Target, a universal stress protein from Actinomycetes: MSNIIITGVDNSETAYQAAMKAGHLAVALGCELHVLSAFSIRTSETVRSLHNQGDVEHRSREFERLVDRYARAADLTASAVAGGLRDKFPGLKVISKAIEGNPGSALVREAKVLSAELIVVGNKRLQGAGRILGSVARTVATEADCDLYIVHTHPR

Starting nanobody, numbered sequentially along the chain: QVQLQESGGGLVQAGGSLRLSCTTSGFDISSYDMSWFRQAPGEEREFVGEIYSDGGYTRYADSVKGRFTISRDNAKNTFYLQMNSLKTEDTAVYYCARGRYSIASYSPSYYDPWGQGTQVTVSS

In silico complex, binder last:
Amino acid sequence: MSNIIITGVDNSETAYQAAMKAGHLAVALGCELHVLSAFSIRTSETVRSLHNQGDVEHRSREFERLVDRYARAADLTASAVAGGLRDKFPGLKVISKAIEGNPGSALVREAKVLSAELIVVGNKRLQGAGRILGSVARTVATEADCDLYIVHTHPR
Amino acid sequence: QVQLQESGGGLVQAGGSLRLSCTTSGFDISSYDMSWFRQAPGEEREFVGEIYSDGGYTRYADSVKGRFTISRDNAKNTFYLQMNSLKTEDTAVYYCARGRYSIASYSPSYYDPWGQGTQVTVSS
Repeated sequence: MSNIIITGVDNSETAYQAAMKAGHLAVALGCELHVLSAFSIRTSETVRSLHNQGDVEHRSREFERLVDRYARAADLTASAVAGGLRDKFPGLKVISKAIEGNPGSALVREAKVLSAELIVVGNKRLQGAGRILGSVARTVATEADCDLYIVHTHPR
Repeated sequence: QVQLQESGGGLVQAGGSLRLSCTTSGFDISSYDMSWFRQAPGEEREFVGEIYSDGGYTRYADSVKGRFTISRDNAKNTFYLQMNSLKTEDTAVYYCARGRYSIASYSPSYYDPWGQGTQVTVSS
């Protein structure tokens, strides 16, 4: 059985920094790295707009195009980060996937499927009133059966 | 044209085994995630399992995990579903499908094209 580290990514600098740390950990621990980008089509205004359009057939085609766009964007996001990881860490086995759903829950679900040993997520340092743990990290901490590594990132 | 054709379906007793094949043409199956779905009468298509293009990893629906195994032969442009310990609830038309994106999903909407299907019937 391969040892697997999972990291969740979007287009943010926080996610990029977390993914690079995940790369270092995967090399150090002799793990494969799976780069996952979650997408969801549950934006209420978008769904409402599609439901208010034309006949059923037209609404179905519009919904499929929206799903296609979000899925493609997530796929490209994950594959772009994975490409950077392969460039920085030659010899590291990196697999990228889009995953459907809320980021925290989707990461936990996929970690169970893959029997992952570790989930790596970023958490942006906040200035001012206080520091809080982001929703993805909270969900993973409460729901995952594997270890969680939180990368505290800095704005640049 | 891109084509997928399932074969190997049939009638089998509960507890038995069957092996389905999906022969493809017009594309390189090693470049795509390839999936099996099934559809019982009056139901929607249900995800069965998938083999990833990237590392040859497989994933399965909970209802078939441990009983079904997906594999592929890239030289023959063919992939397989080995079904063991069959149950009557496994009775369905089985379809192979090509993933449109690199997605870990259970939804039929992310797959195109599809084969025409092969009937599997499990008798008690």

Every structure and binding effect described here is computed, not measured.

Problem: The starting nanobody is the reference, meaning the best design so far. Its CDR3 residue Arg100 forms a salt bridge with Asp68 on a target helix. What does changing arginine 100 to asparagine do?

Solution: The replacement is predicted to be very harmful, and the model cannot place the binder reliably. Asparagine probably lacks the reach and charge to pair with Asp68.

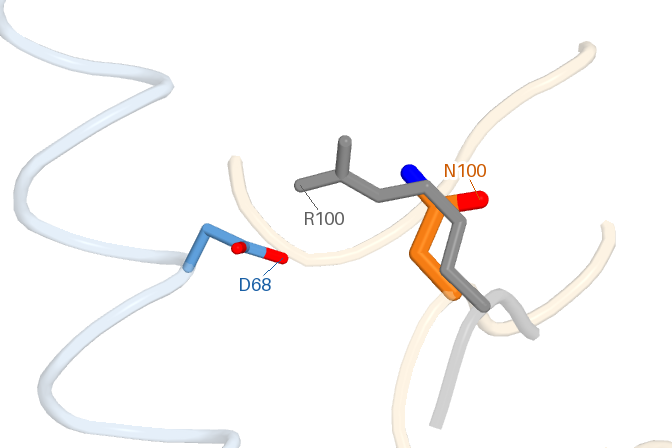
Arginine 100 to asparagine near target Asp68, with the old side chain gray, the new one orange and the target's residues blue. Each close-up shows one of several predicted models, with close polar atoms joined by dashes; the text counts only contacts that most of the models share.

Problem: In CDR2, binder Arg59 rests against target Val113. How does arginine 59 to tryptophan fare?

Solution: It is predicted to weaken binding greatly. No dependable complex emerges, perhaps because a rigid double ring cannot fit where a flexible chain did.

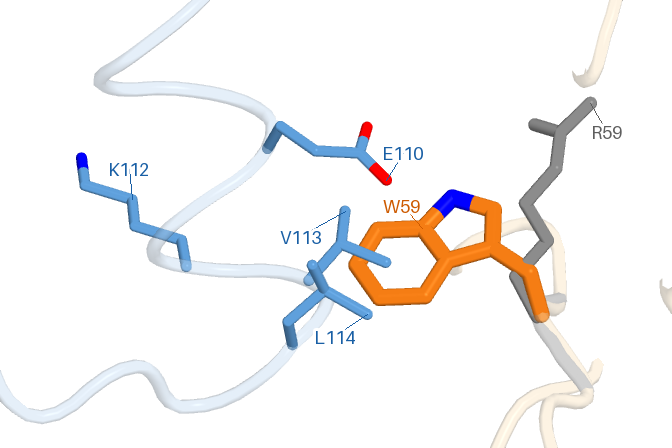
Arginine 59 to tryptophan, overlaid on the earlier pose, near target Glu110 and Val113.

Problem: Binder Tyr57, in CDR2, hydrogen-bonds to target Glu32 and lies against it and Ile95. What follows from tyrosine 57 to phenylalanine?

Solution: This is computed to be favorable and becomes the reference. Phe57 nestles among target Ile4, His34, Ile95 and Leu114, while binder Asp54 gains a salt bridge to target Arg86. Losing the hydroxyl may let the ring settle into this largely nonpolar patch.

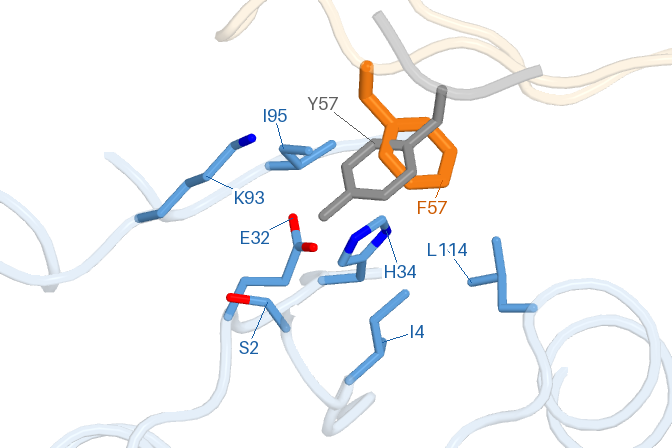
Tyrosine 57 to phenylalanine among target Ile4, Glu32, His34, Ile95 and Leu114.

Problem: Binder Gly56 in CDR2 has no steady partner, while Ile103 in CDR3 touches target Ala98. What happens with glycine 56 to aspartate plus isoleucine 103 to serine?

Solution: The variant is far less likely to bind, by the model, and its placement is uncertain. Lost nonpolar contact or lost glycine flexibility could be responsible; this trial cannot separate them.

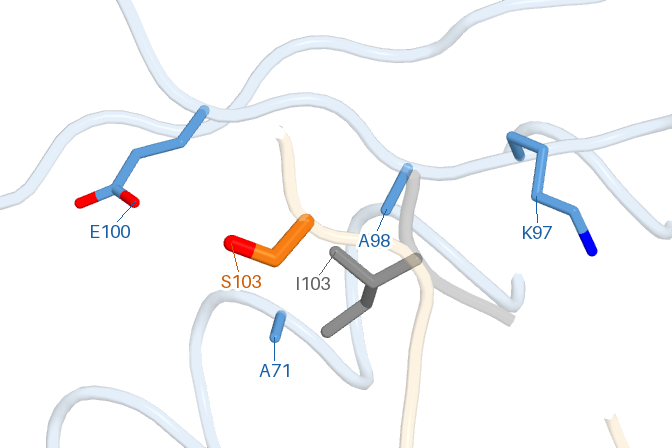
Isoleucine 103 to serine, overlaid on the earlier pose, near target Ala71 and Ala98.

Problem: Binder Tyr101, in CDR3, leans on target Asp68. What is the effect of tyrosine 101 to asparagine?

Solution: Affinity is expected to fall. The Asn101 backbone hydrogen-bonds to target Lys97, but binder Ser102 loses its bond to that lysine, and binder Ile103 leaves target Ala98. The ring may brace the loop against the helix.

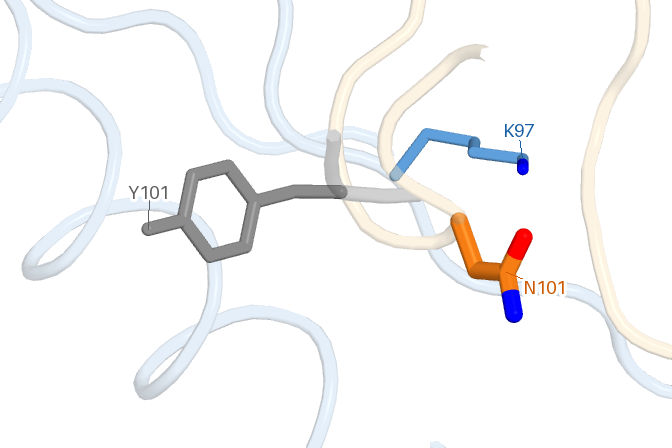
Tyrosine 101 to asparagine near target Lys97, with the old binder overlaid on the new pose.

Problem: Binder Ser102, in CDR3, hydrogen-bonds along a target strand to Lys97 and the backbones of Ser96 and Ala98. How does serine 102 to lysine compare?

Solution: It is predicted to strengthen binding greatly and is carried forward. Lys102 bonds to target Ser96 and, through its backbone, to Asp75 and Ala98. Binder Glu50 gains a salt bridge to target Lys97, and binder Asp54 engages target Ile95 and Ser96. A positive charge may suit the neighborhood of Asp75, and removing serine may free Lys97 to pair with Glu50.

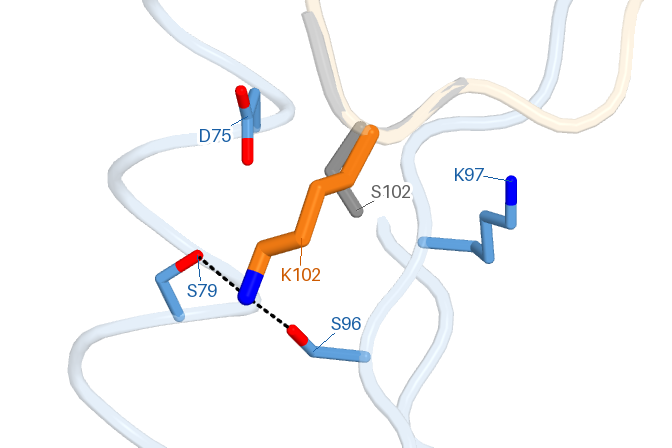
Serine 102 to lysine beside target Asp75, Ser79, Ser96 and Lys97.

Problem: Binder Tyr110, in CDR3, touches target Val67 and hydrogen-bonds to target Glu100. What does tyrosine 110 to histidine do?

Solution: It is predicted to be harmless but no improvement, so the reference stays. His110 only grazes both partners. Contacts gained elsewhere, such as binder Lys102 against target Asp75, may offset the losses.

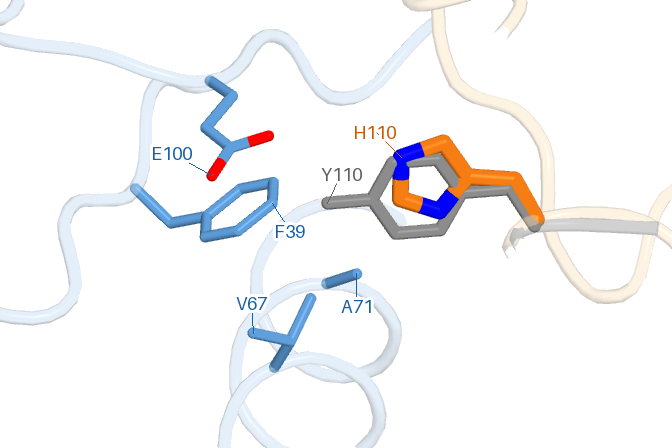
Tyrosine 110 to histidine near target Phe39, Val67 and Glu100.

Problem: In CDR2, binder Glu50 pairs with target Lys97, and binder Gly55 brushes target Lys93. What comes of glutamate 50 to tyrosine with glycine 55 to alanine?

Solution: Together they are computed to be strongly unfavorable. Ala55 rests against Lys93, but Tyr50 finds no lasting partner, and the binder's Ile103 backbone loses its bond to Lys97. The missing salt bridge is a plausible cause, though neither replacement is tested alone.

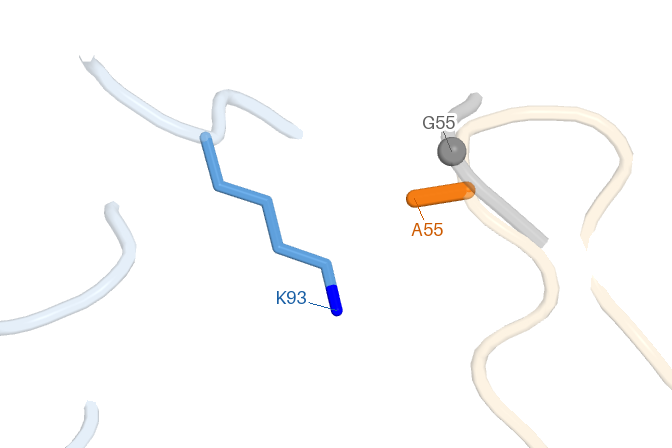
Glycine 55 to alanine beside target Lys93.

Problem: Binder Gly55 only skims target Lys93, and Ser109 in CDR3 has no steady contact. How does glycine 55 to asparagine with serine 109 to arginine fare?

Solution: The pair is expected to enhance affinity, and both enter the reference. Asn55 hydrogen-bonds to the backbone of target Val94, and Arg109 forms a salt bridge with Glu64 on a target helix. Either or both may outweigh a bond lost between binder Ser105 and target Glu100.

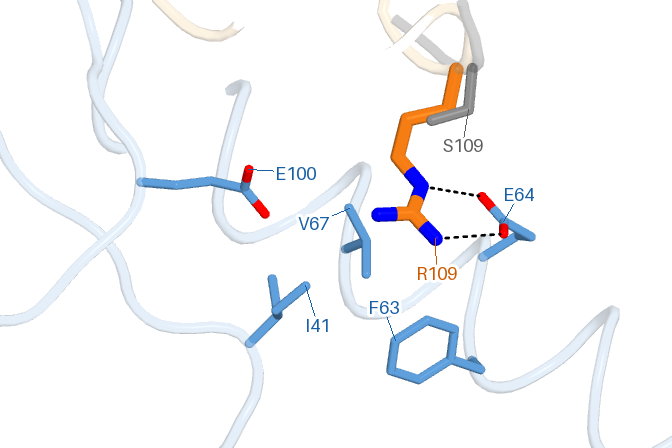
Serine 109 to arginine near target Phe63, Glu64 and Val67.

Problem: The backbone of binder Lys102 bonds to target Asp75 and Ala98. What happens on changing lysine 102 to serine?

Solution: The reversal is predicted to weaken binding. Serine keeps both bonds and adds others to target Ser96 and Lys97, yet binder Glu50 loses its salt bridge and binder Asp54 releases target Ile95 and Ser96. This suggests that lysine acts partly by supporting CDR2 contacts.

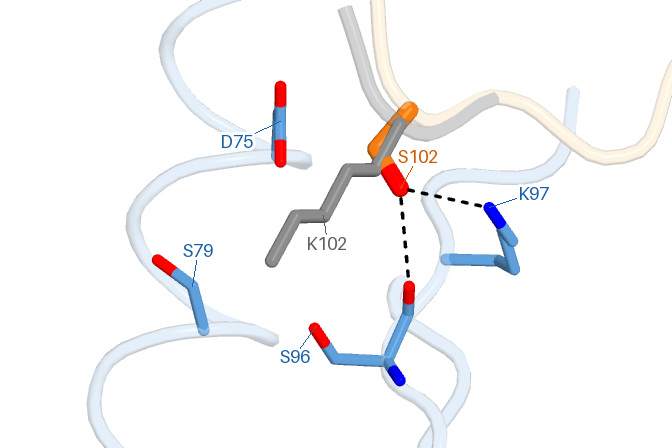
Lysine 102 to serine beside target Asp75, Ser96 and Lys97.

Problem: Binder Tyr110 lies against target Phe39 and Val67 and hydrogen-bonds to Glu100. What does tyrosine 110 to phenylalanine change?

Solution: Predicted binding is about the same, and tyrosine stays. Phe110 touches target Phe39, Val67 and Ala71, while binder Ser105 switches its bond from the backbone of target Glu100 to the side chain. The tyrosine hydroxyl appears dispensable.

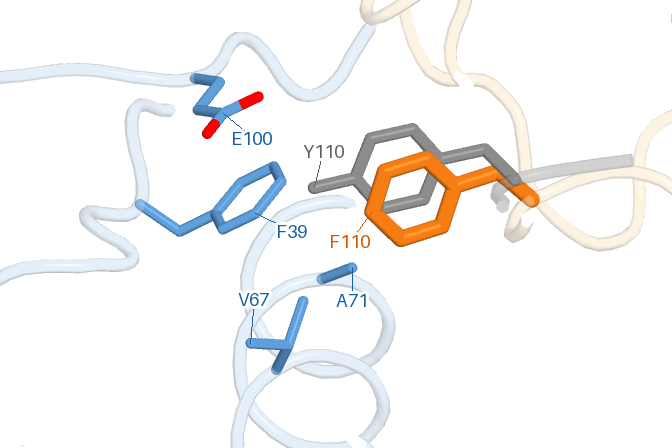
Tyrosine 110 to phenylalanine among target Phe39, Val67, Ala71 and Glu100.

Problem: Binder Phe57 sits among target Ile4, His34, Ile95 and Leu114. How does phenylalanine 57 to histidine compare?

Solution: By the model, this variant is less likely to bind. His57 makes only glancing contacts, and binder Asn55 loses its bond to target Val94. Like tyrosine, histidine is probably too polar to suit this patch as well as phenylalanine does.

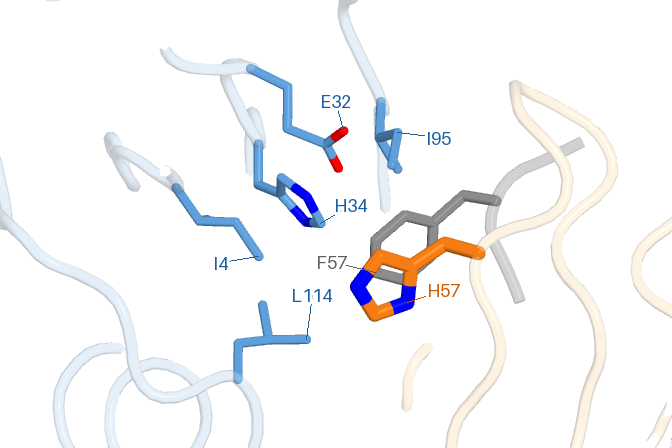
Phenylalanine 57 to histidine among target Ile4, His34, Ile95 and Leu114.

Problem: Binder Tyr52, in CDR2, lies across target Ile95 and Lys97. What follows from tyrosine 52 to phenylalanine?

Solution: A large drop in affinity is expected. Phe52 keeps both contacts, although binder Asn55 and Ser105 lose bonds to the target backbone. The contacts at position 52 do not explain so large an effect.

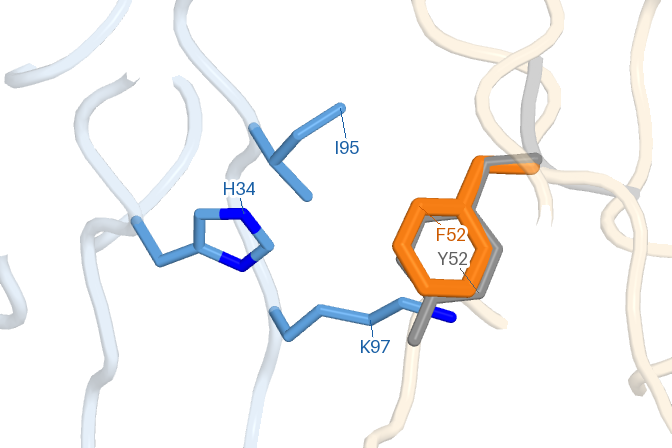
Tyrosine 52 to phenylalanine near target His34, Ile95 and Lys97.

Problem: Binder Glu50 and Arg100 form salt bridges with target Lys97 and Asp68, respectively. What results from glutamate 50 to phenylalanine with arginine 100 to serine?

Solution: The combination is predicted to be very harmful. Neither new residue holds the target, and CDR2 contacts rearrange, with binder Asp54 losing target Arg86. Removing two complementary charges is the likely cause, though each one's share is unknown.

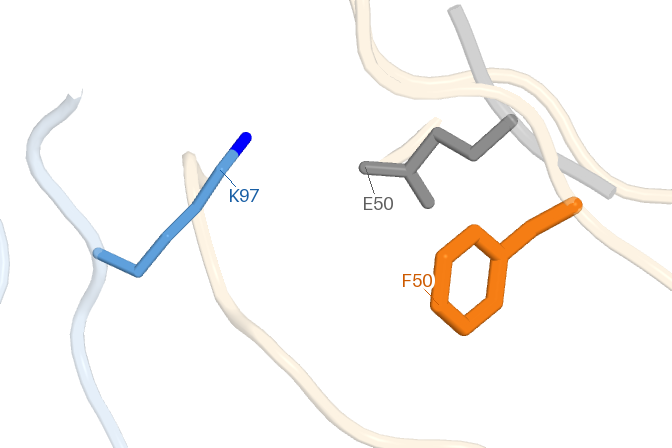
Glutamate 50 to phenylalanine beside target Lys97.

Problem: Binder Lys102 holds target Asp75 and Ala98 through its backbone. What does lysine 102 to arginine do?

Solution: It is computed to be strongly unfavorable. The backbone bonds persist, but Arg102 comes close to the likewise positive target Arg86, and binder Asn55 loses its bond to target Val94. The longer side chain may carry its charge far enough to be repelled.

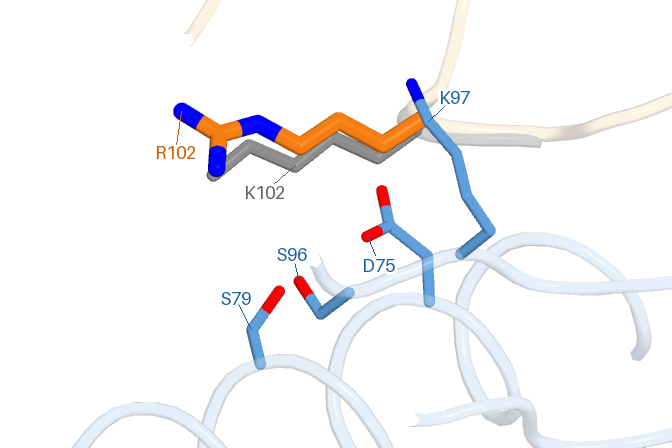
Lysine 102 to arginine near target Asp75, Ser79, Ser96 and Lys97.

Problem: Binder Tyr101 bonds to target Asp68 and lies along Ala71, Arg72 and Asp75, while binder Lys102 bonds to target Asp75 and Ala98. How does tyrosine 101 to histidine with lysine 102 to asparagine fare?

Solution: The pair is expected to reduce affinity. His101 retains only Asp68 and Ala71. Asn102 bonds to target Asp75, Ser96, Lys97 and Ala98, but binder Glu50 and Asp54 lose their salt bridges. Reduced helix coverage and competition for Lys97 could each contribute.

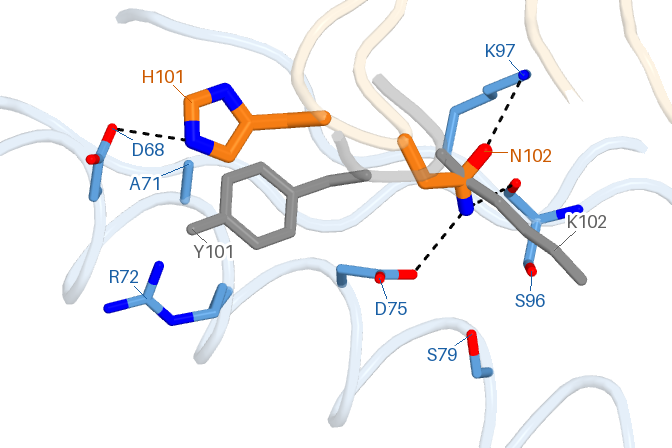
Tyrosine 101 to histidine and lysine 102 to asparagine near target Asp68, Asp75 and Lys97.

Problem: Binder Arg59 now forms a salt bridge with target Glu110, and binder Tyr101 spans the target helix from Asp68 to Asp75. What comes of arginine 59 to asparagine with tyrosine 101 to threonine?

Solution: Binding is predicted to weaken sharply. Asn59 merely brushes target Val113 and Leu114, and Thr101 just bonds to Asp75. Binder Tyr106 picks up target Glu110 and Val113, apparently too little to make up for the combined loss of salt bridge and ring.

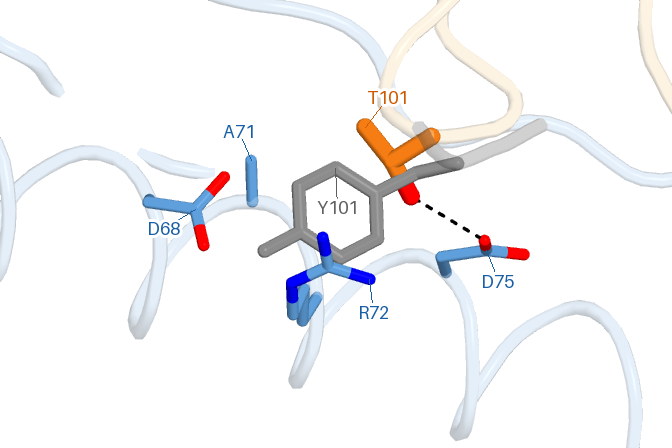
Tyrosine 101 to threonine beside target Asp68, Ala71, Arg72 and Asp75.

Problem: Binder Lys102 links Asp75 on a target helix with Ala98 on a target strand. What is the effect of lysine 102 to isoleucine?

Solution: The variant is far less likely to bind, by the model, and yields no trustworthy complex. A branched, nonpolar side chain probably fits poorly in this polar site.

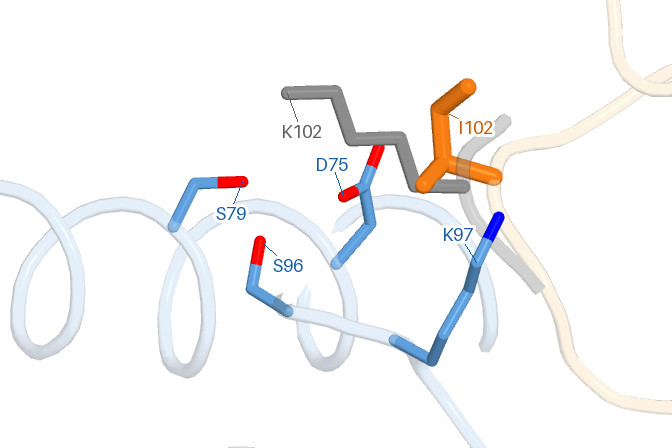
Lysine 102 to isoleucine, overlaid on the earlier pose, near target Asp75, Ser96 and Lys97.

The best design overall combines tyrosine 57 to phenylalanine, serine 102 to lysine, glycine 55 to asparagine and serine 109 to arginine. It is predicted to bind far better than the start.

Its sequence: QVQLQESGGGLVQAGGSLRLSCTTSGFDISSYDMSWFRQAPGEEREFVGEIYSDNGFTRYADSVKGRFTISRDNAKNTFYLQMNSLKTEDTAVYYCARGRYKIASYSPRYYDPWGQGTQVTVSS

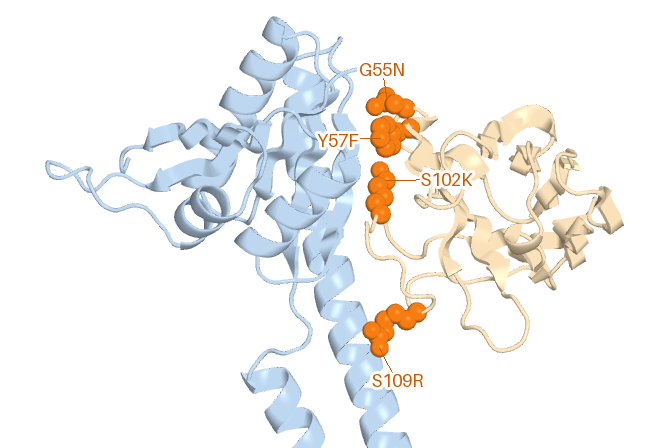
The final complex, with the target pale blue, the binder pale orange and side chains that differ from the start as orange spheres.

The predictions favor a binder whose CDR3 backbone pairs with the target strand at Ala98, using positions 102 and 104, with complementary charges around it. Binder Asp33 and Glu50 meet target Lys97, and binder Asp54 meets target Arg86. Binder Arg59, Arg100 and Arg109 meet target Glu110, Asp68 and Glu64, respectively. Among the residues tried, the model prefers lysine at 102, phenylalanine at 57 for the nonpolar patch, tyrosine at 101 along the helix and tyrosine at 52. Asn55 and Arg109 are supported only as a pair, and nonpolar Ile103 is never tested alone. Position 110 tolerates phenylalanine or histidine.

The predictions disfavor removing the salt bridges to target Asp68 and Lys97. In the binder, they also argue against tryptophan at 59, a polar ring at 57, small side chains at 101, and arginine or isoleucine at 102. Even a conservative replacement depends on its setting: tyrosine to phenylalanine is predicted to be helpful at 57, harmless at 110 and very harmful at 52.